Designing a nanobody against an archaeal lipoate-protein ligase

Our target is the lipoate-protein ligase of a Thorarchaeota archaeon, possibly just one domain of it: MRHNAVEFPEVGIVHKSSYKVPGGKLIKVSLEVEDRQISRILITGDFFIHPESTLPEIEENLIGCTLDKDEITEVIQSSLDARNAYPVGFTASDMAHAILKAFD

Our starting nanobody, numbered sequentially like the target, is: QVQLQESGGGLVQAGGSLRLSCAASERLDNINKIGWFRQAPGREREFLAQIRLGLDLTYYAESVKDRTTISRDNAKNTVYLEMNNLNADDTGIYFCAARLRGDRYRRPPYDYWGQGTQVTVSS

Predicted complex (target, then binder):
């Protein structure tokens, strides 16, 4: 899965976080916000998701989310469910936490 | 490319309801999400609701979620917005907007916008 640092070109303010899930894996987040909504996001780390194509779909579906944990968690979980995917090393709630941690 | 056309606006009495349509020139299967926004005179555009069509997942702005419903009709390539218990603060131009499936990082959350439909709430 995607666990090396992959940076998208920075053209504005990029919010970043690094979050080690207790008992799990490292999640790194880079994102931009426009009109109080996520406008770009890249999620990396040493976790896995099967099938691997699920992660780009999660990223795409997160575009347009507000910075509300419940919305973000629901989008991530629904994306996992739509693919019958299983994450290794994190839950949807953990990933949502990592995303919002970029604003601490 | 997608064209969006809002309809269903007009004059509504306070306490009444609105039902707007957003007809898309593209199959809903090819659209990632459709959102509804409004802009009142002298104010910035405000997010109201969206539906992520591939997930059939809806999300509502906190200020309107208790009285708002977004829905879809795949056969008509149309998404609807219903809002109840209207008041004067609901007056404005209502827009639908879309993001196509398969977009990646460098796109705004919504790429395509309708022309808008006026809703006026009278007392």
């Amino acid at each position: 899965m995607r666990h090396n640092a992959v940076e998208f070109p920075e053209v504005g303010i990029v919010h970043k976080s690094s979050y080690k899930v207790p008992g799990g894996k490292l999640i790194k987040v880079s994102l931009e916000v426009e009109d109080r909504q996520i406008s770009r996001i890249l999620i990396t780390g040493d976790f896995f998701i099967h099938p691997e194509s699920t992660l780009p779909e999660i990223e795409e579906n997160l575009i347009g989310c507000t910075l509300d944990k419940d919305e973000i968690t629901e989008v991530i979980q629904s994306s996992l469910d739509a693919r019958n995917a299983y994450p290794v090393g994190f839950t949807a709630s953990d990933m949502a936490h990592a995303i919002l941690k970029a604003f601490d | 490319q997608v064209q969006l056309q809002e309809s269903g606006g007009g004059l509504v009495q306070a306490g009444g309801s609105l039902r707007l349509s957003c007809a898309a020139s593209e199959r809903l299967d090819n659209i990632n999400k459709i959102g509804w926004f409004r802009q009142a005179p002298g104010r910035e555009r405000e997010f109201l609701a969206q539906i992520r069509l591939g997930l059939d997942l809806t999300y509502y702005a906190e200020s309107v979620k208790d009285r708002t419903t977004i829905s879809r009709d795949n056969a008509k390539n149309t998404v609807y917005l219903e809002m109840n218990n209207l008041n004067a603060d609901d007056t404005g131009i209502y827009f639908c907007a879309a993001r196509l499936r398969g977009d990646r990082y460098r796109r705004p959350p919504y790429d395509y916008w309708g022309q808008g439909t006026q809703v006026t709430v009278s007392s």

All the structures and binding effects that follow are predicted by computation, and none has been measured in a laboratory.

We begin with Y105D+R106L+P108S+Y110W, all in the binder's CDR3. Y105 hydrogen-bonds to target R2 and E59, and R106 lies against target P9 and R40. P108 grazes target E34, and Y110 grazes target Q37. The note on this candidate is that predicted binding goes up. It becomes the template, the best design so far, on which we build. D105 has no lasting contact, but W110 packs against target Q37 and hydrogen-bonds to it, while L106 removes a positive charge from beside target R40. Either could explain the gain, though we cannot separate the mutations.

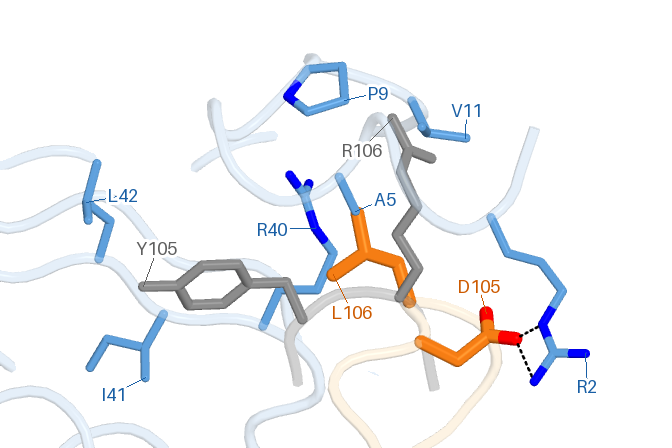
R106L and Y105D near target R2, P9 and R40, with old side chains in gray, new ones in orange and target residues in blue. In every panel, a dashed line is a polar contact in that particular model; the discussion ignores those that don't recur across predictions.

Next comes R107P, at a CDR3 arginine that only brushes target E34. If we make it, the binder is expected to bind equally well, so the template stays. The proline lightly touches target E34, S39 and R40, which suggests we have traded one marginal contributor for another.

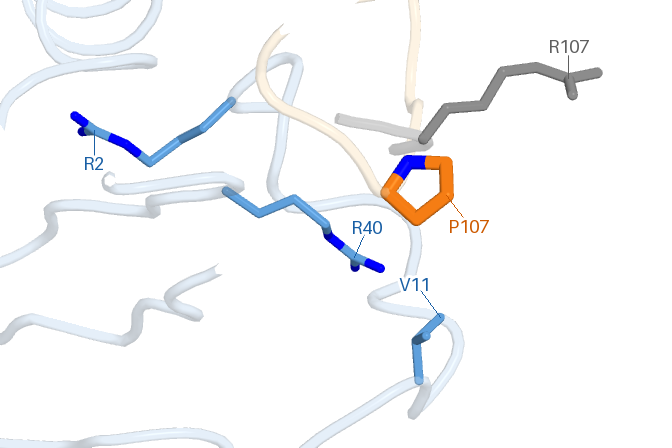
R107P beside target R2, V11 and R40.

Now consider N32P+R99Q+R104E+R107Y. In CDR1, N32 hydrogen-bonds to target N61. In CDR3, R99 rests on target I63, R104 has no regular partner, and R107 skims target E34. In the prediction, this set seems to diminish affinity greatly, and we drop it. The binder cannot be placed reliably on the target, so we have no new contacts to interpret.

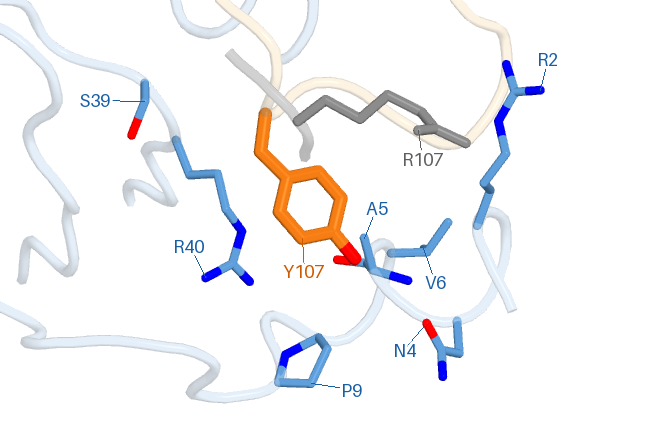
R107Y laid onto the template's pose, near target R2, P9, S39 and R40.

P109S replaces a CDR3 proline that sits against the target's strand residues E34 and S39. Against the target, this variant is predicted to perform far worse than the template. Serine makes only faint contact with those residues and with target Q37, I38, I63 and G64. The proline ring probably supplies both a close fit and a restrained backbone, so we keep it.

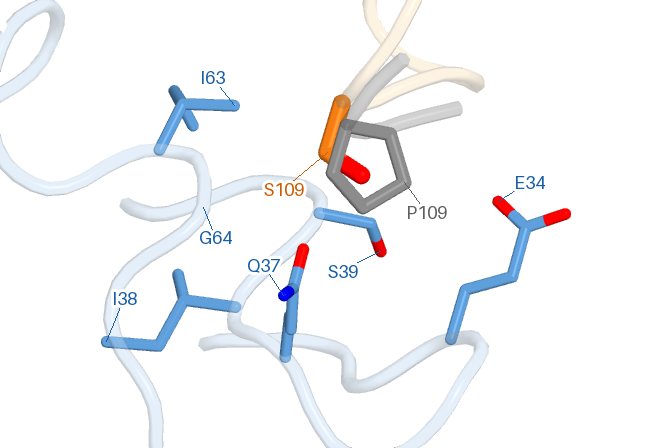
P109S among target E34, Q37, S39 and I63.

With K33R+Q50E we turn to CDR1 and CDR2. Binder K33 just reaches target I63 and G64, while Q50 hydrogen-bonds to target E71 and the backbone of G64. Our note here is that modelled binding goes down, and we leave the pair behind. R33 hydrogen-bonds to the target backbone at E60 and I63, but E50 puts a negative charge beside target E71, and binder R52 loses its contacts with target I63 and V75. Charge repulsion is a plausible cause, though the larger arginine may share the blame.

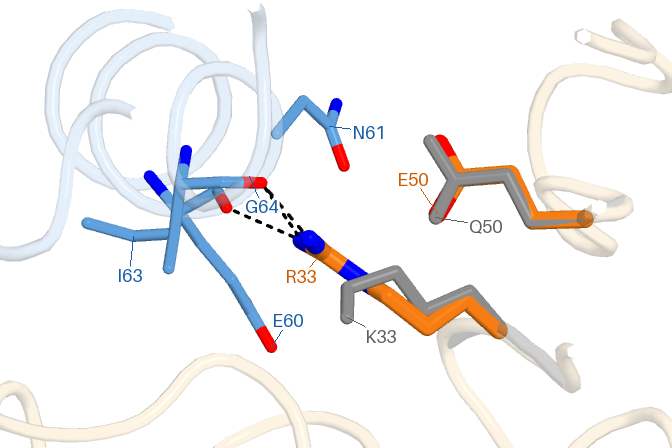
K33R+Q50E with the old binder laid onto the new pose, near target E60, N61, I63 and G64.

Q50N shortens that same glutamine, the partner of target G64 and E71, by one carbon. If this mutation is made, the binder is predicted to bind better, and we carry it forward. N50 keeps the hydrogen bond to target E71 and gives up the one to G64. Elsewhere, binder K33 gains a hydrogen bond to the target's I63 backbone, Y59 gains one to target D68, and framework F47 settles against target T66. Perhaps the shorter neutral amide lets its neighbours seat more closely.

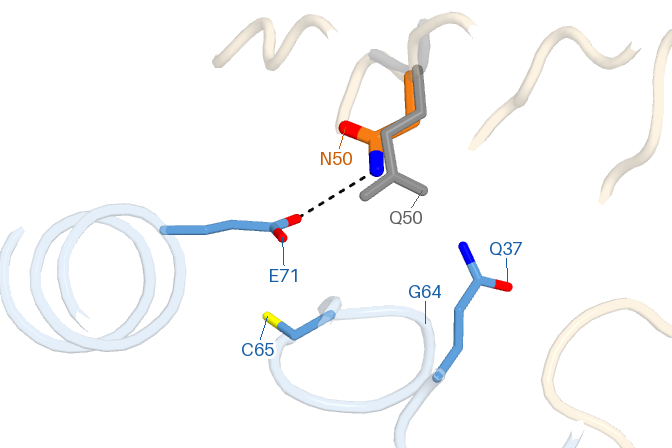
Q50N beside target G64, C65 and E71.

Take L55F+Y59R+L106V+R107N. In CDR2, L55 lies against target N61 and S78, and Y59 hydrogen-bonds to target D68 while leaning on E71. Binder L106 and R107 both graze target R40, and R107 also grazes S39. Together these seem to diminish computed affinity sharply, so the template stands. F55 keeps the leucine's partners, and V106 and N107 remain peripheral. R59 still meets target E71 but lacks the bond to D68, and binder N50 loses its bond to E71. Disturbing this acidic patch may be the cost, even with a complementary charge.

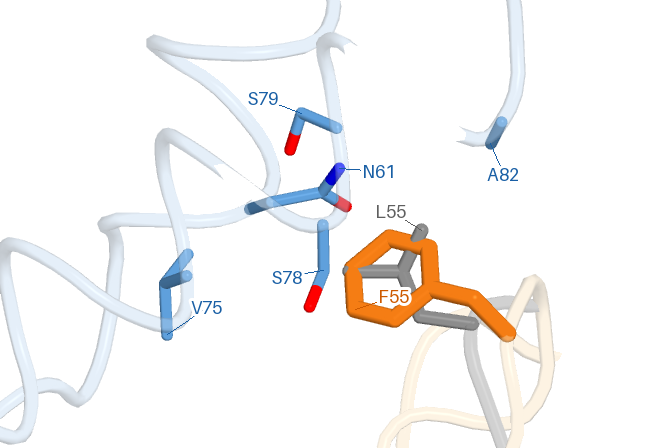
L55F near target N61, V75, S78 and A82.

In N32Y+R52S+Y59Q+R107K, binder N32 starts out touching target E60 and N61, Y59 holds target D68 and E71, and R107 brushes target S39 and R40. R52, in CDR2, forms a salt bridge with target E71, hydrogen-bonds to the N61 and I63 backbone, and packs against N61 and V75. The variant performs far worse than the template in the prediction, and we discard it. The pose shifts, and although Y32 adds contacts with target N61, S52 has no lasting partner and Q59 lacks the bond to target D68. Losing the arginine's network is a likely reason, but it is not isolated here.

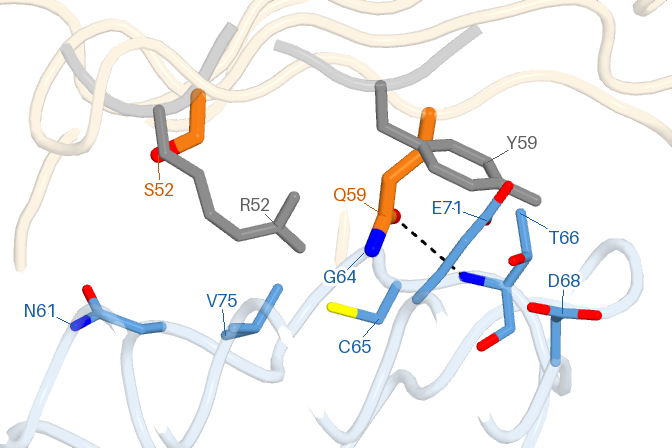
R52S and Y59Q near target N61, D68, E71 and V75.

N32L on its own changes the CDR1 asparagine that rests on target E60 and hydrogen-bonds to N61. We note that predicted binding goes down, so the template is unchanged. Leucine still meets target E60 but cannot make the hydrogen bond. Binder K33 also stops packing against target I63, as does R52 against target N61. In these surroundings, nothing appears to repay those losses.

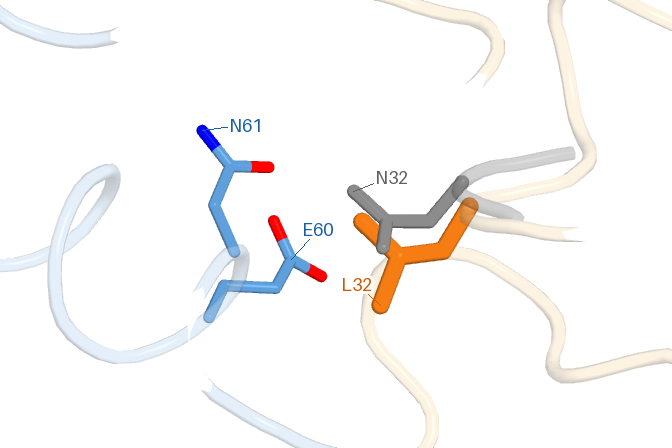
N32L beside target E60 and N61.

Our next candidate is L55T+R99L+L106Q+W110L. Binder L55 contacts target N61 and S78, R99 covers target I63, L106 skims target R40, and W110 hydrogen-bonds to target Q37. If we make all four mutations, the binder is expected to bind far worse, so we keep none. No trustworthy arrangement of the complex emerges. Several contacting side chains change at once, and we cannot say which matters most.

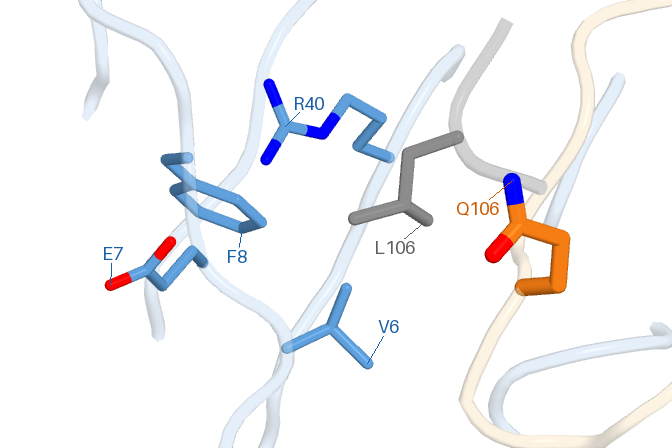
L106Q laid onto the template's pose, near target V6, E7, F8 and R40.

P109L puts a larger hydrophobic residue where the binder's proline meets target E34 and S39. It seems to diminish modelled affinity severely, and proline stays. Leucine packs against target Q37, S39, I63 and G64 but no longer E34, while binder N50 and F47 lose target E71 and T66, respectively. Since serine also fares badly, the site probably needs proline's particular shape and stiffness.

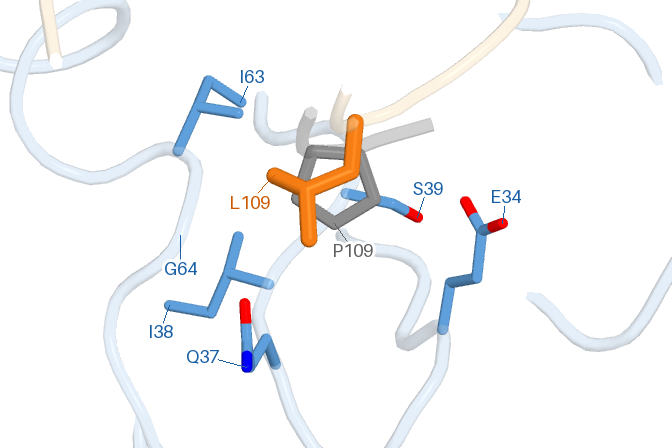
P109L among target E34, Q37, S39, I63 and G64.

D103N+S108V alters two CDR3 residues, which lightly touch target E60 and E34, respectively. This variant is predicted to perform on par with the template, which we retain. N103 has no persistent contact, and V108 grazes target S39 and I63. Binder R107 gains a salt bridge to target E32 while CDR1 loses some packing, so the changes may be minor or may cancel.

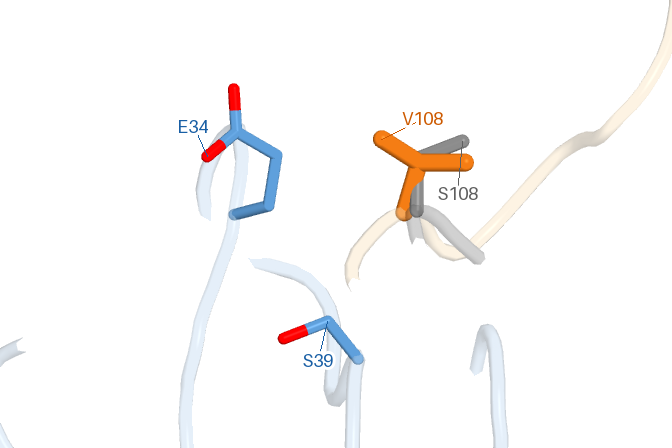
S108V beside target E34 and S39.

Staying in CDR3, we try D103A+L106Q+S108Y+P109T. The first three residues brush target E60, R40 and E34, in that order, and P109 fits against target E34 and S39. The note this time is that computed binding goes down steeply, and we set the candidate aside. A103, Q106 and Y108 touch little or nothing, T109 packs against target I63 instead, and binder G102 loses its backbone hydrogen bond to target E60. Given the two single mutations at 109, losing proline could be enough to explain this.

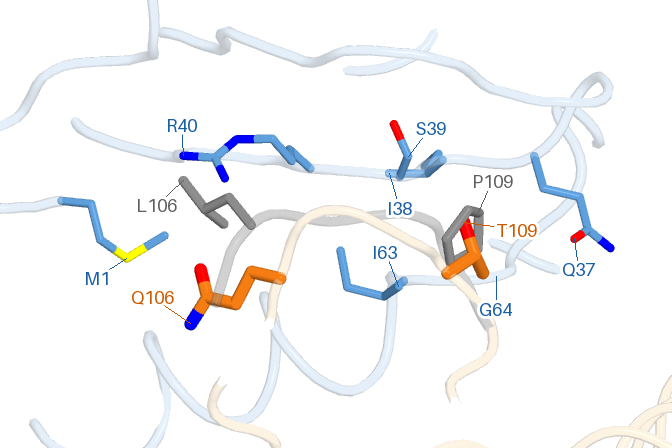
P109T and L106Q near target Q37, S39, R40 and I63.

L55F+L100F enlarges two binder leucines, L55 against target N61 and S78, and CDR3's L100 at the edge of target E60. If both are changed, the binder is predicted to bind worse, so the leucines remain. F55 extends to target S79 and A82, while F100 still hardly reaches E60. Binder N32, K33 and R52 all lose some packing. The added bulk may win contact along the target helix at the expense of fit elsewhere.

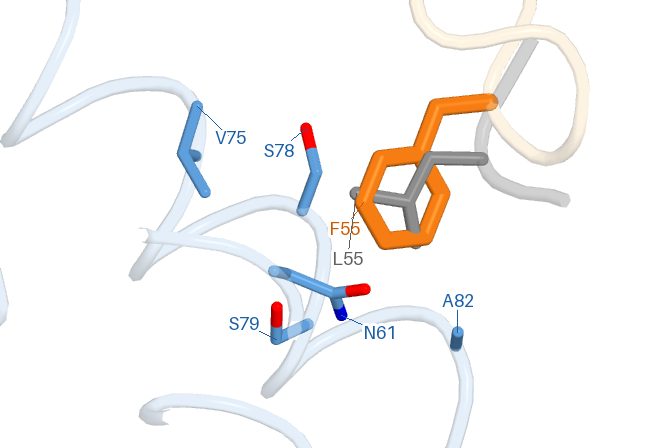
L55F beside target N61, S78, S79 and A82.

Now we take R99Q alone, at the CDR3 arginine lying against target I63. It seems to diminish predicted affinity by a wide margin, and we keep arginine. Glutamine still touches I63, so that contact does not explain the result. However, binder N32 loses its hydrogen bond to target N61, and K33 and R52 lose packing. Arginine may support the neighbouring loops, or its charge may suit the region around target E60.

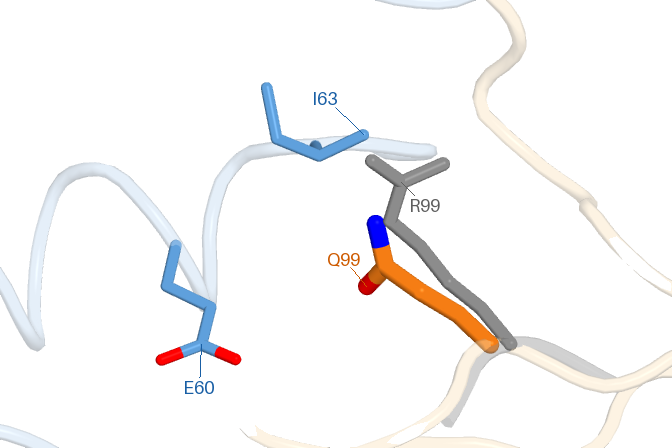
R99Q beside target E60 and I63.

N32L+K33L changes adjacent CDR1 residues. N32 touches target E60 and hydrogen-bonds to N61, while K33 lies against target I63 and bonds to its backbone. Against the target, this variant is predicted to perform better than the template, and it takes over that role. L32 rests on target E60 and L33 on target G64, while binder F37 gains packing against target Q37, and Y59 against target T66. Because N32L alone is unfavorable, K33L makes the difference here, although we never see it by itself. Leucine may fit the exposed backbone at a glycine well, without the cost of burying a charge.

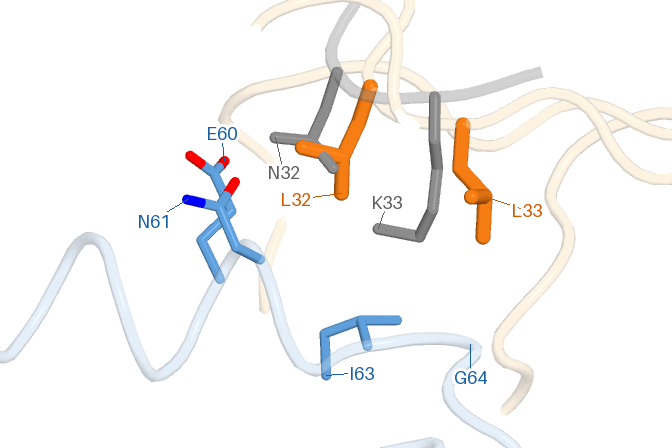
N32L+K33L near target E60, N61, I63 and G64.

On that template we try R104L+S108P in CDR3. R104 has no lasting contact, and S108 skims target E34 and S39. Our note on the pair is that expected binding goes down, so we do not adopt it. L104 and P108 touch the target just as little as before, and binder F37 loses its packing against target Q37. The direct contacts offer no explanation, though a change in loop shape is possible.

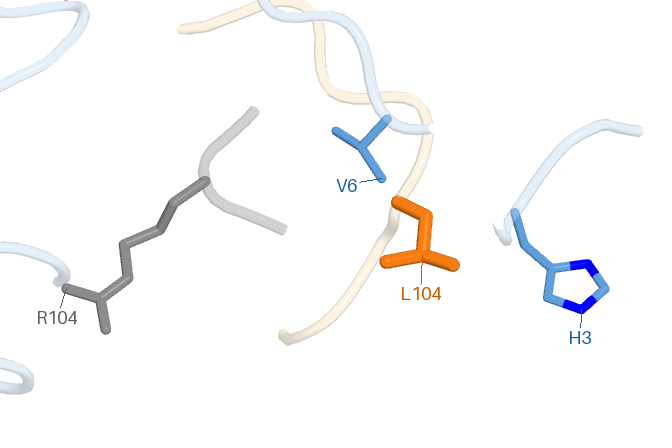
R104L with the old binder laid onto the new pose, near target H3 and V6.

Consider L32V+N50D+R52N+L55D. Binder L32 rests on target E60, N50 hydrogen-bonds to target E71, R52 engages target N61, I63, E71 and V75, and L55 meets target N61 and S78. If these mutations are made, the binder is predicted to bind far worse, and we reject them. There is no dependable pose to inspect. Removing a positive charge and adding two negative ones against an acidic surface is a plausible cause.

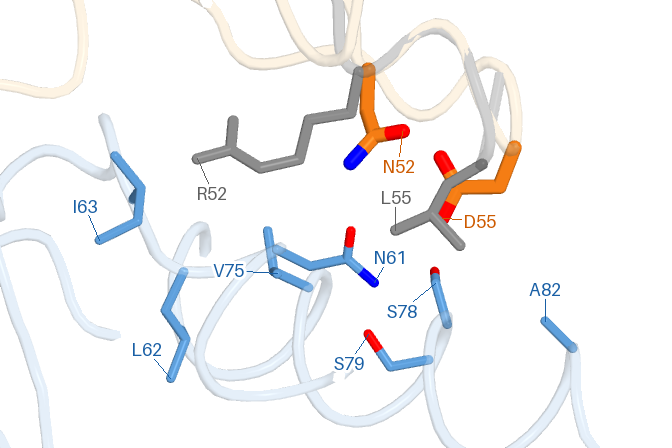
R52N and L55D laid onto the template's pose, near target N61, I63, V75 and S78.

Our best design therefore carries N32L+K33L+Q50N+Y105D+R106L+P108S+Y110W. Its interface is modelled with confidence, and it is predicted to bind far better than the starting nanobody.

Its sequence is: QVQLQESGGGLVQAGGSLRLSCAASERLDNILLIGWFRQAPGREREFLANIRLGLDLTYYAESVKDRTTISRDNAKNTVYLEMNNLNADDTGIYFCAARLRGDRDLRSPWDYWGQGTQVTVSS

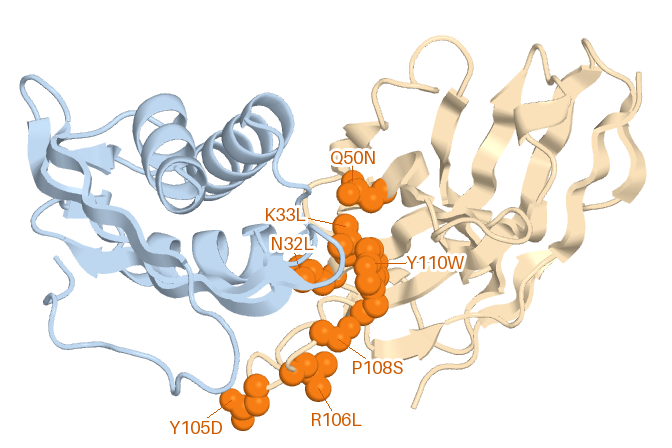
The whole final complex, with the target in pale blue, the binder in pale orange and side chains that differ from the start as orange spheres.

So what does this target want? In the binder's CDR2, the predictions favor arginine at 52, pairing with target E71 and bonding to the nearby backbone, and a short neutral amide at 50. Leucines at 55 and 57 lie against the target's helices, and tyrosine at 59 covers target T66, D68 and E71. Of these positions, only 50 is tested alone, and 57 is never varied.

In CDR3, the clearest predicted preferences are arginine at 99, over target I63, and proline at 109, against target E34 and S39. Tryptophan at 110, meeting target Q37, and an uncharged residue at 106, beside target R40, are favored as part of a group. Position 107 tolerates proline, and 103 and 108 tolerate some change. In CDR1, leucine at 32 is favored when leucine at 33 accompanies it. Framework F37, R45 and F47 complete the interface at target Q37, D35 and T66, respectively.

The predictions argue most directly against replacing binder P109 or R99. They also disfavor combinations that remove R52 or Y59, put an acid at 50 next to target E71, or enlarge L55 to phenylalanine. Throughout, they tend to favor side chains that let their neighbours stay seated over those that merely touch more of the target.